# Fitting a minibinder to a *Phytophthora* histone methyltransferase

A binder for this site must cover hydrophobic side chains spread over helices and strands, while accommodating the charged residues and exposed loop backbone around them. The target was the histone-lysine N-methyltransferase, H3 lysine-79 specific, of *Phytophthora infestans*, and the binder had 72 residues.

Target sequence: MLVRCYPDVFLDVGAGVGNVLAQVALTTKVRTCIGIEVRRDLVSLGRRCMQQLRKQYPRLSKVLLKQVDVRDVSMSRHSPICEATIVFANIFLFEEDAKLIVSRELSAMPEARVIVLTSLFCTRHRSSCSEPYCKSWKLDHQLEVQCSWKATPHPIYIYRKKL

Starting binder: MKKISKEDLKEVKEDFIKLYKKYTDNEKEIKEFIKILEKSDDILDIFFYLPGGKFLDYKPLIKFLKKAFKIK

In silico complex, binder last:
């Protein structure tokens, strides 16, 4: 009897032209890479480039890059976005209302087991915090990465779902 | 597998430069990006080394994600 591992679905919130999606699709056994980006010109260029690259790199057919504003679409309820099991969201530069929407929607993702953020879910993490993301998600650890807007490394926060 | 034509590659490079300048005003980053494009003969290299405005070094993230896909 063969035991089959079902591949993950990767979501990139703020995907730009889809460079992280492409790297994940080519270097992992992901079922689908979904990217959402509000800027139409970035989505258009990213789609065009990946379409041209698919002949050399067939695994890029797993990438879906969509023009989406997180204010207009419920990520936790909208297929195929809601199928994401592993999420990256580069929200550091998002407006505060968008950050809140993303935090609440990601914490409610029905299939997600790992969420990776460039800002904390909750800046006042206390035992009395009642926000759903504080109840359901644990900050597991963080990575430090170089960035272009400051000399010091930027933290990437790794959240895992509580049992 | 057919490689992208030199004419199509040139057009893609010009589009990347235009969009990159629209979303970043850091002249040092723009010059470095253009140098990368001048040396590239494959669109995928551009994607893997895209400094894209507010750039993060994604290599540690990709390493972590590869591990995360194995943990279920």

All structures and binding effects here were computed, and none was measured. A script chose the binder mutations, and each variant was compared with the reference, the best design up to that point.

## K70G + I71G

In the binder's tail, K70 had no steady contact, while I71 made a backbone hydrogen bond with target R113. The variant scored above the start and became the reference. Neither glycine held a steady contact, so the contacts leave the gain unexplained.

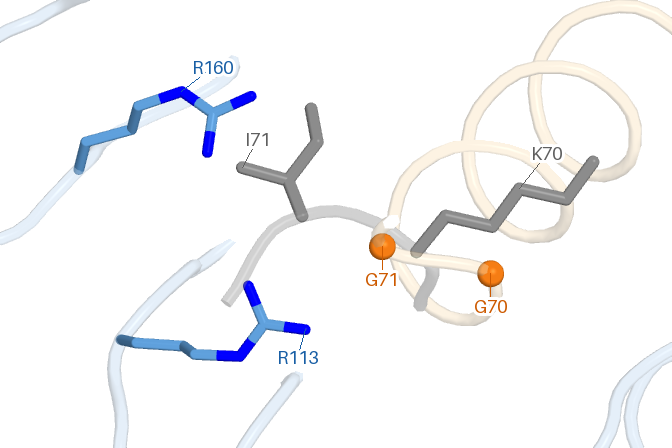
K70G + I71G near target R113 and R160, with old side chains gray, new ones orange and target residues blue. The close-ups each come from a single predicted structure, whose polar contacts are dashed; the text goes by what most predictions agree on, which may be fewer bonds.

## D15E + L56F

Binder D15, in helix 1, touched target L45 and formed a salt bridge with R48; loop residue L56 lay against target V145, W149 and H154. Computed binding went down. E15 kept both partners and F56 added target C147, leaving no evident cause.

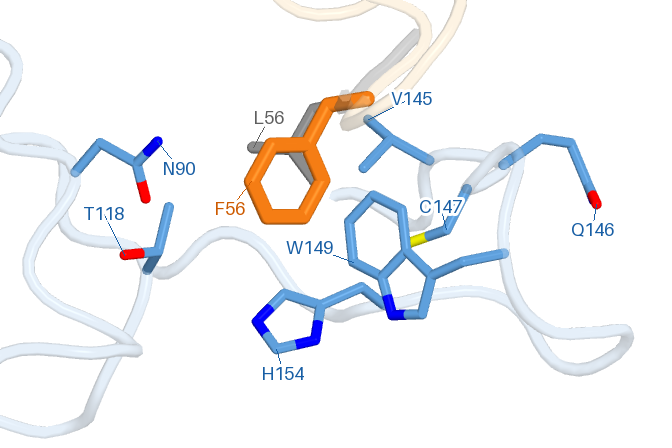
L56F beside target V145, C147, W149 and H154.

## F16L + L50R + D57E + L61F

Binder F16 covered target V17, L45 and C49, and L50 grazed target N19. Binder D57 paired backbones with target Q146, while L61, in helix 4, met target F88. The variant scored far below the reference. It could not be placed reliably, so no mutation could be singled out.

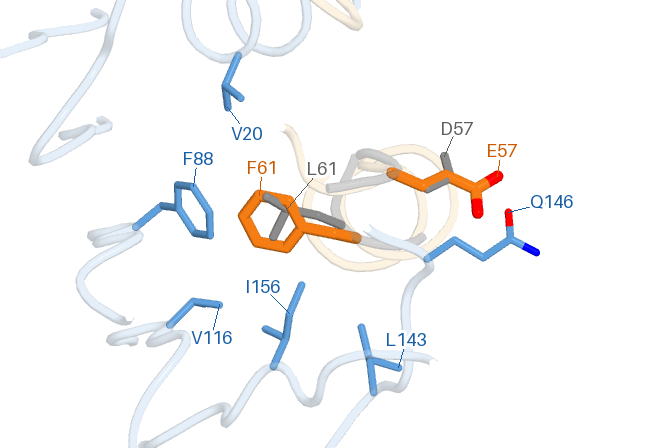
L61F and D57E with target V20, F88 and Q146.

## D57N + P60K

Binder D57 held that backbone bond, and P60, in helix 4, rested on target V145. Computed binding was essentially unchanged, and the reference stayed. N57 preserved the bond, which needs no side-chain charge; K60 kept target V145 and hydrogen-bonded to the backbone of E144.

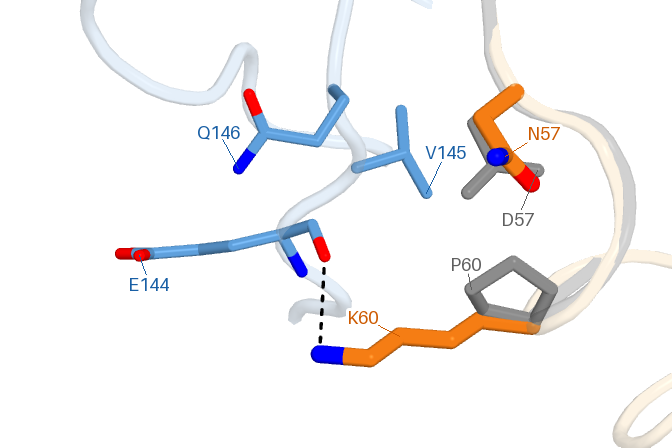
D57N + P60K along target E144, V145 and Q146.

## L44Y + F48I

In binder helix 3, L44 nestled against target L26, L53 and Y57, and F48 touched target Q23. This pair underperformed in silico. Y44 gave up target L53 and Y57 for Q23, which I48 hardly reached. Tyrosine may have fitted the leucine's niche poorly.

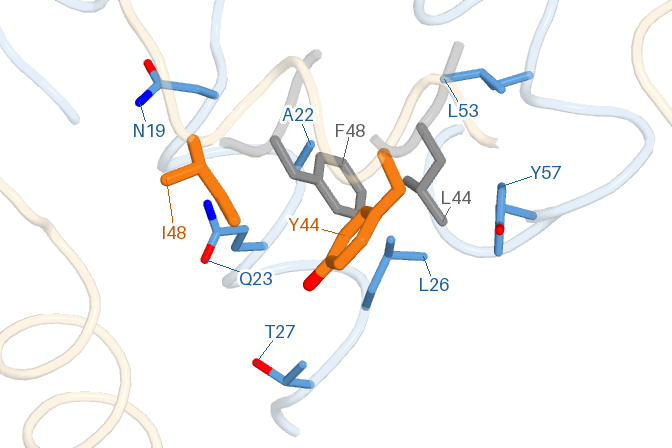
L44Y + F48I among target Q23, L26, L53 and Y57.

## F64L + F69Q

In binder helix 4, F64 covered target V114, H141, L143 and I158, and F69 contacted target D8, F10, V24, T28, V30 and I86. The mutations were predicted to impair binding. L64 retained only target I158, while Q69 moved to target K29, hydrogen-bonding to its backbone. One polar bond probably could not replace so much hydrophobic burial.

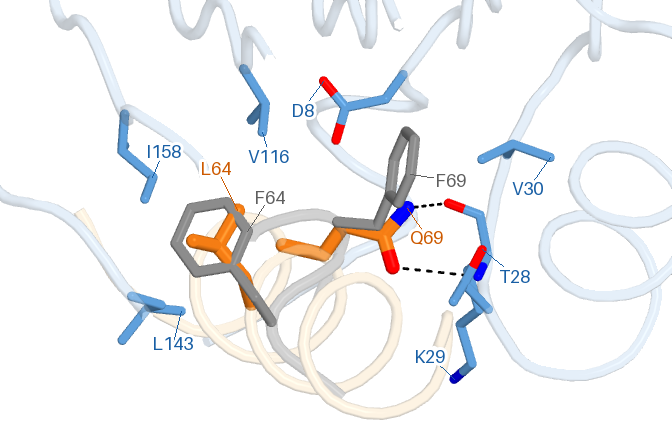
F64L + F69Q with target K29, V30, L143 and I158.

## P60E + K66Y

Binder P60 sat on target V145, and K66 on target T27. The variant scored below the reference. Y66 kept its partner, but E60 only brushed target L143 and V145. A carboxylate may have been unwelcome near target E144.

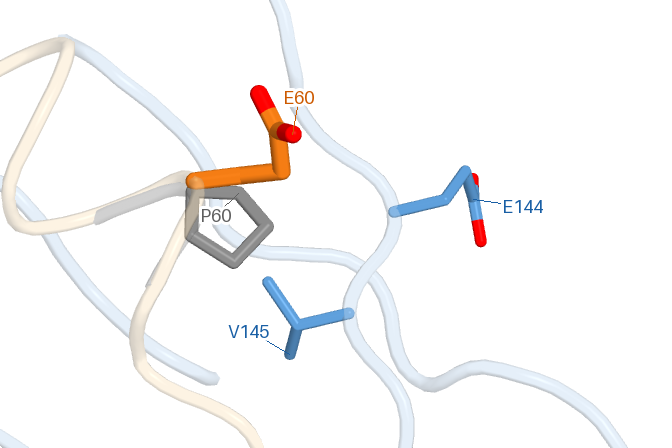
P60E beside target E144 and V145.

## L44E + F48L + F55P + F69R

Binder L44 and F69 filled their largely hydrophobic niches, F48 touched target Q23, and loop residue F55 made backbone bonds with target S148. Computed binding fell sharply, and no dependable complex emerged. Charges in those niches may have been costly, as may proline's lack of a backbone NH.

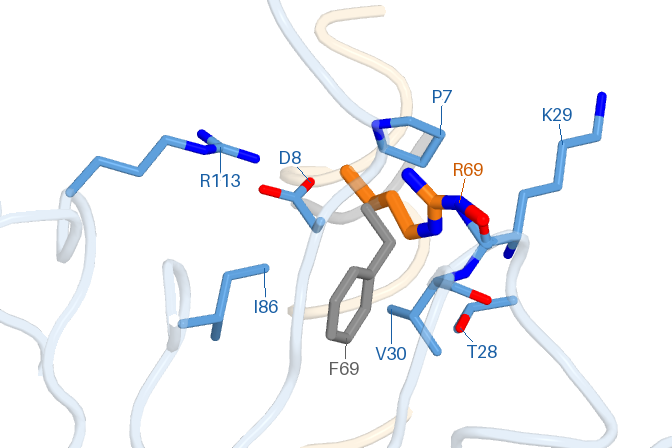
F69R near target D8, T28, V30 and I86.

## K54I + K66F

Binder loop residue K54 leaned on target L93 and W149, and K66 on target T27. The variant badly underperformed in silico. Its placement was too uncertain to show why two more hydrophobic side chains fared so poorly.

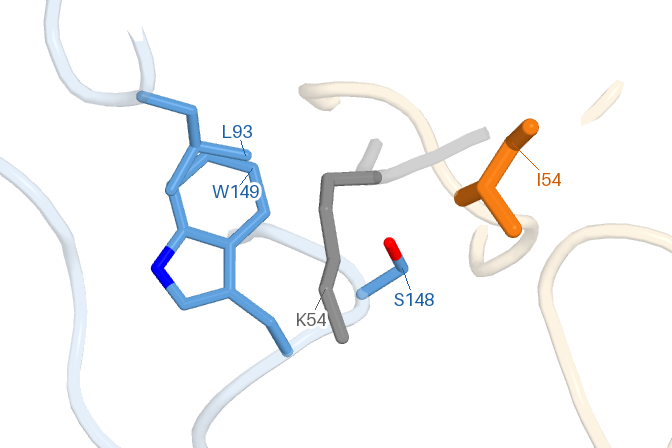
K54I near target L93, S148 and W149.

## I43L + F47L

In binder helix 3, I43 touched target C49 and L53, while F47 spanned target V17, N19, A22, C49, M50 and L53. These mutations were predicted to improve binding and were carried forward. L43 kept the same partners, and L47 just target N19 and M50. Fewer contacts cannot explain a gain, though leucine's preference for helices may have helped.

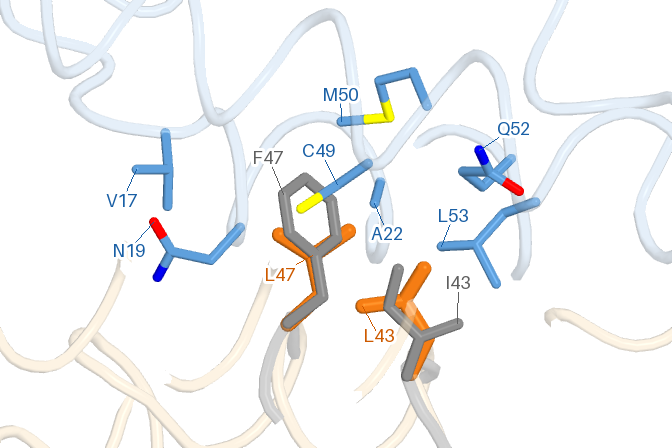
I43L + F47L against target N19, C49, M50 and L53.

## K22Y + L44N + F48I + I62F

Binder K22 formed a salt bridge with target D41, and L44 occupied its niche. Binder F48 touched target A22, Q23 and L26, and I62 also met target Q23. The variant scored far below the reference, with no trustworthy binding mode. Removing the bridge and making position 44 polar were both plausible causes.

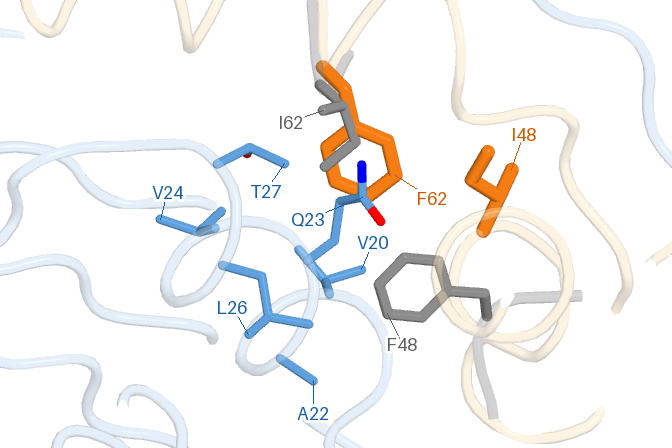
I62F and F48I near target A22, Q23 and L26.

## K2A + I4G + Y23K + F64R

Near the binder's N-terminus, K2 grazed target K55 and I4 touched target Q52. Binder Y23 lay on target R39, D41 and L42, hydrogen-bonding to D41, while F64 covered the target's strands. Computed binding dropped steeply. The complex was uncertain, but swapping two interface aromatics for positive charges may have been responsible.

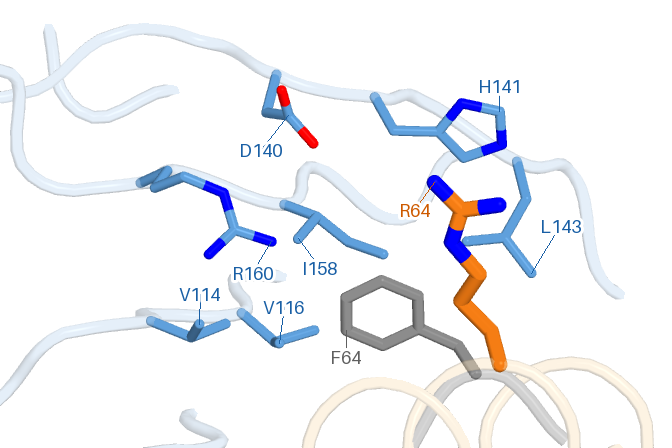
F64R near target V114, V116, H141 and I158.

## D15E + F16V + L47Y + L61V

Binder D15 bridged to target R48, and F16 covered target V17, L45 and C49. Binder L47 touched target N19 and M50, and L61 target F88. The set was predicted to impair binding severely. E15 kept the bridge, V61 added target I156, and Y47 spread widely, bonding to the backbone of target V17 and G18. V16, however, scarcely reached target L45, a loss that may have outweighed the additions.

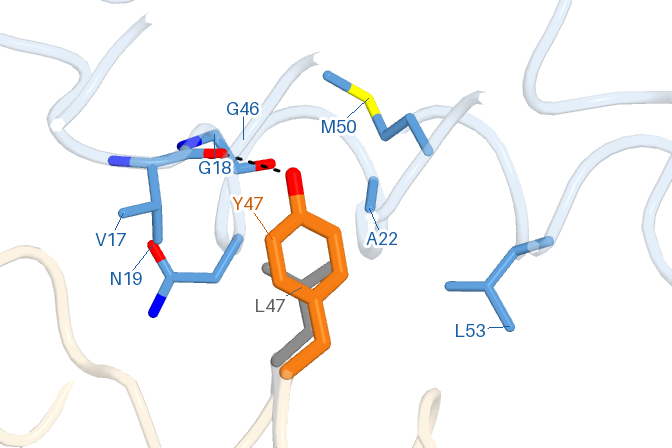
L47Y among target V17, G18, N19, A22 and M50.

## L44A + F69A

Binder L44 and F69 each filled a niche with several hydrophobic partners. The double alanine underperformed in silico. A44 kept only target Y57, and A69 only target T28, suggesting that a methyl group was too small for at least one site.

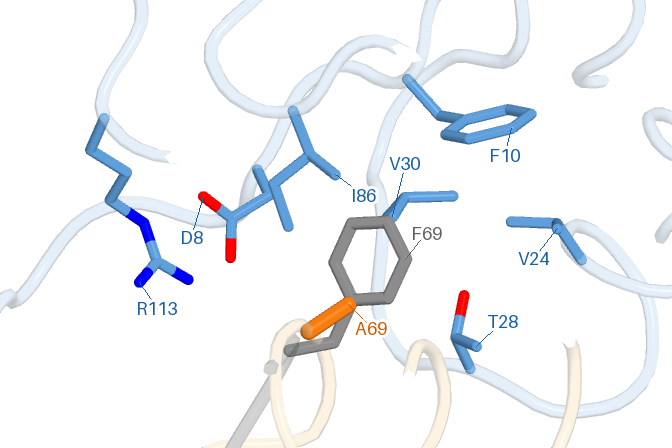
F69A with target F10, V24, T28, V30 and I86.

## T24N + F48E + L50F + K72I

Binder loop residues T24, L50 and K72 had no steady contacts, while F48 touched target A22, Q23 and L26. Computed binding went up, making this the new reference. N24 remained unengaged, and E48 kept only target Q23. F50 reached target V17 and L42, while I72 lay against target T27, T28 and R59, pairing backbones with T27. Binder G70 also gained a backbone bond with target K29. Recruiting idle loop positions probably helped.

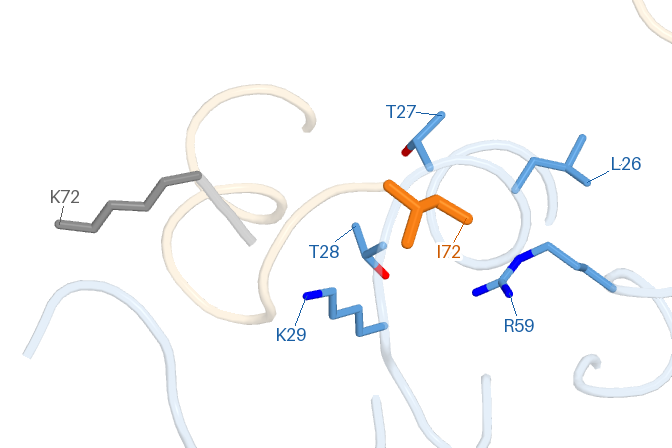
K72I with target T27, T28 and R59, the old binder overlaid on the new pose.

## L44V + E48D

Binder L44 still met target L26, L53 and Y57, and E48 met target Q23. Shortening both sent computed binding far down. V44 lost target L26, although D48 gained a hydrogen bond to target Q23. Valine and aspartate both favor helices less, so helix 3 may also have suffered.

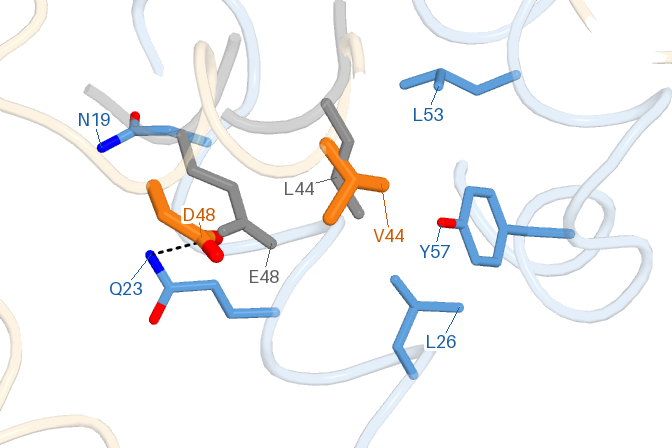
L44V + E48D near target Q23, L26, L53 and Y57.

## D8E + L56F + A68L + F69L

Binder D8 had no steady contact, and L56 touched target W149 and H154. Binder A68 made a backbone bond with target R113, beside F69 in its niche. The variant outperformed the reference in silico and replaced it. E8 stayed unengaged, while F56 contacted target T118, V145, W149 and I156. L68 reached target I86 and V114, and L69 retained target D8, T28, V30 and I86. The adjacent leucines may have shared this surface well. L56F had earlier appeared in a losing variant, so its own contribution remained unclear.

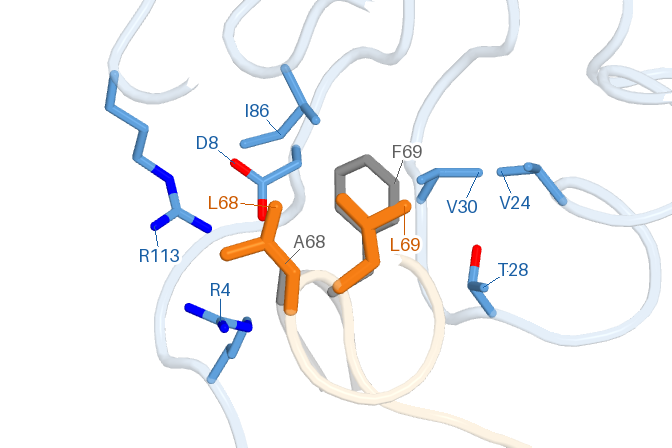
A68L + F69L with target D8, T28, V30 and I86.

## F16V + F55A + F64W + G71R

Binder F16 covered its usual patch, and F55 lay on target Q146 and C147 while bonding to S148. Binder F64 touched target L143 and I158, and G71 skimmed target T27 to K29. The variant scored below the reference. W64 broadened its coverage and hydrogen-bonded to target H141, while R71 changed little. V16 kept only target L45, and A55 only its backbone bonds, so the two truncations were the likelier cost.

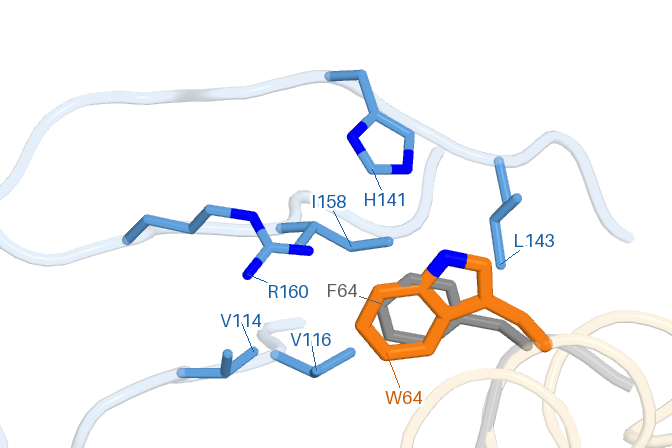
F64W against target V114, V116, H141, L143 and I158.

## P60Y + L68K

Binder P60 rested on target V145, and L68 on target I86 and V114. The pair was predicted to impair binding. Y60 made only glancing contacts. K68 bonded through its backbone to target R113, but lost the hydrophobic partners and put a positive charge near target R160, probably an unfavorable trade.

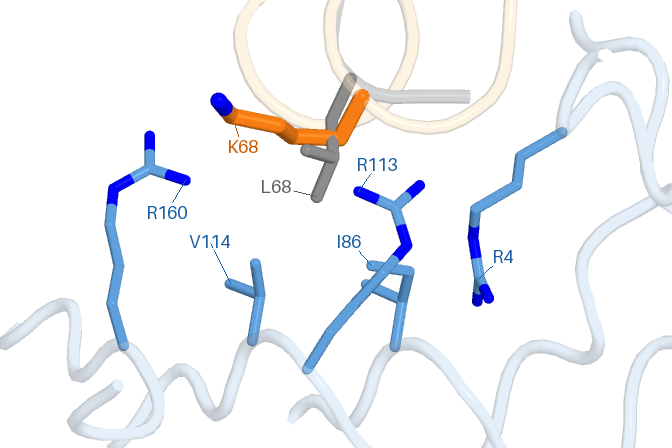
L68K near target I86, R113, V114 and R160.

## What the predictions favor

The best design came from D8E + L56F + A68L + F69L, added to the mutations already kept. It scored far above the start, with a confidently modelled interface.

Final binder: MKKISKEELKEVKEDFIKLYKKYNDNEKEIKEFIKILEKSDDLLDILEYFPGGKFFDYKPLIKFLKKLLGGI

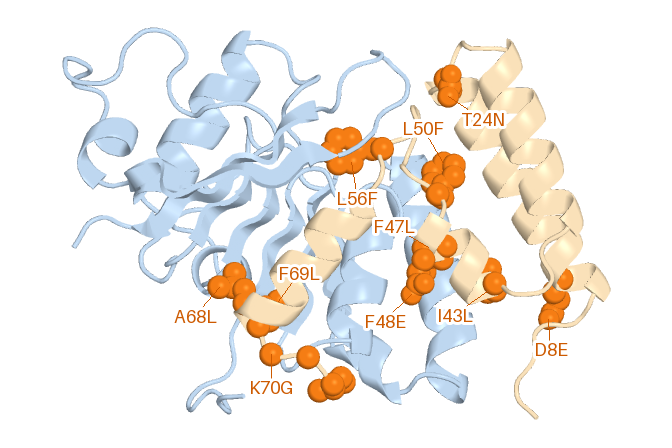
The final complex, with the target pale blue, the binder pale orange and side chains that differ from the start as orange spheres.

Because mutations came in groups, preferences at single positions remain inferences. Against the target's helices, the predictions favor binder phenylalanines at 16 and 50 and leucines at 43, 44 and 47. Every variant replacing L44 scored lower. Toward the target's strands, they favor hydrophobic side chains at binder 56, 61, 64, 68 and 69, with leucine sufficient at 69 alongside L68.

Around these patches, the favored design retains salt bridges from binder D15 to target R48 and from binder K22 to target D41, with binder Y23 also bonding to D41. Backbone bonds join binder 55 and 57 to target S148 and Q146, and binder G70 and I72 to target K29 and T27.

The predictions disfavor shrinking binder 16 or 44, placing polar or charged groups at 44, 64, 68 or 69, and putting proline at 55. They also caution against chasing an extra hydrogen bond at the expense of hydrophobic fit.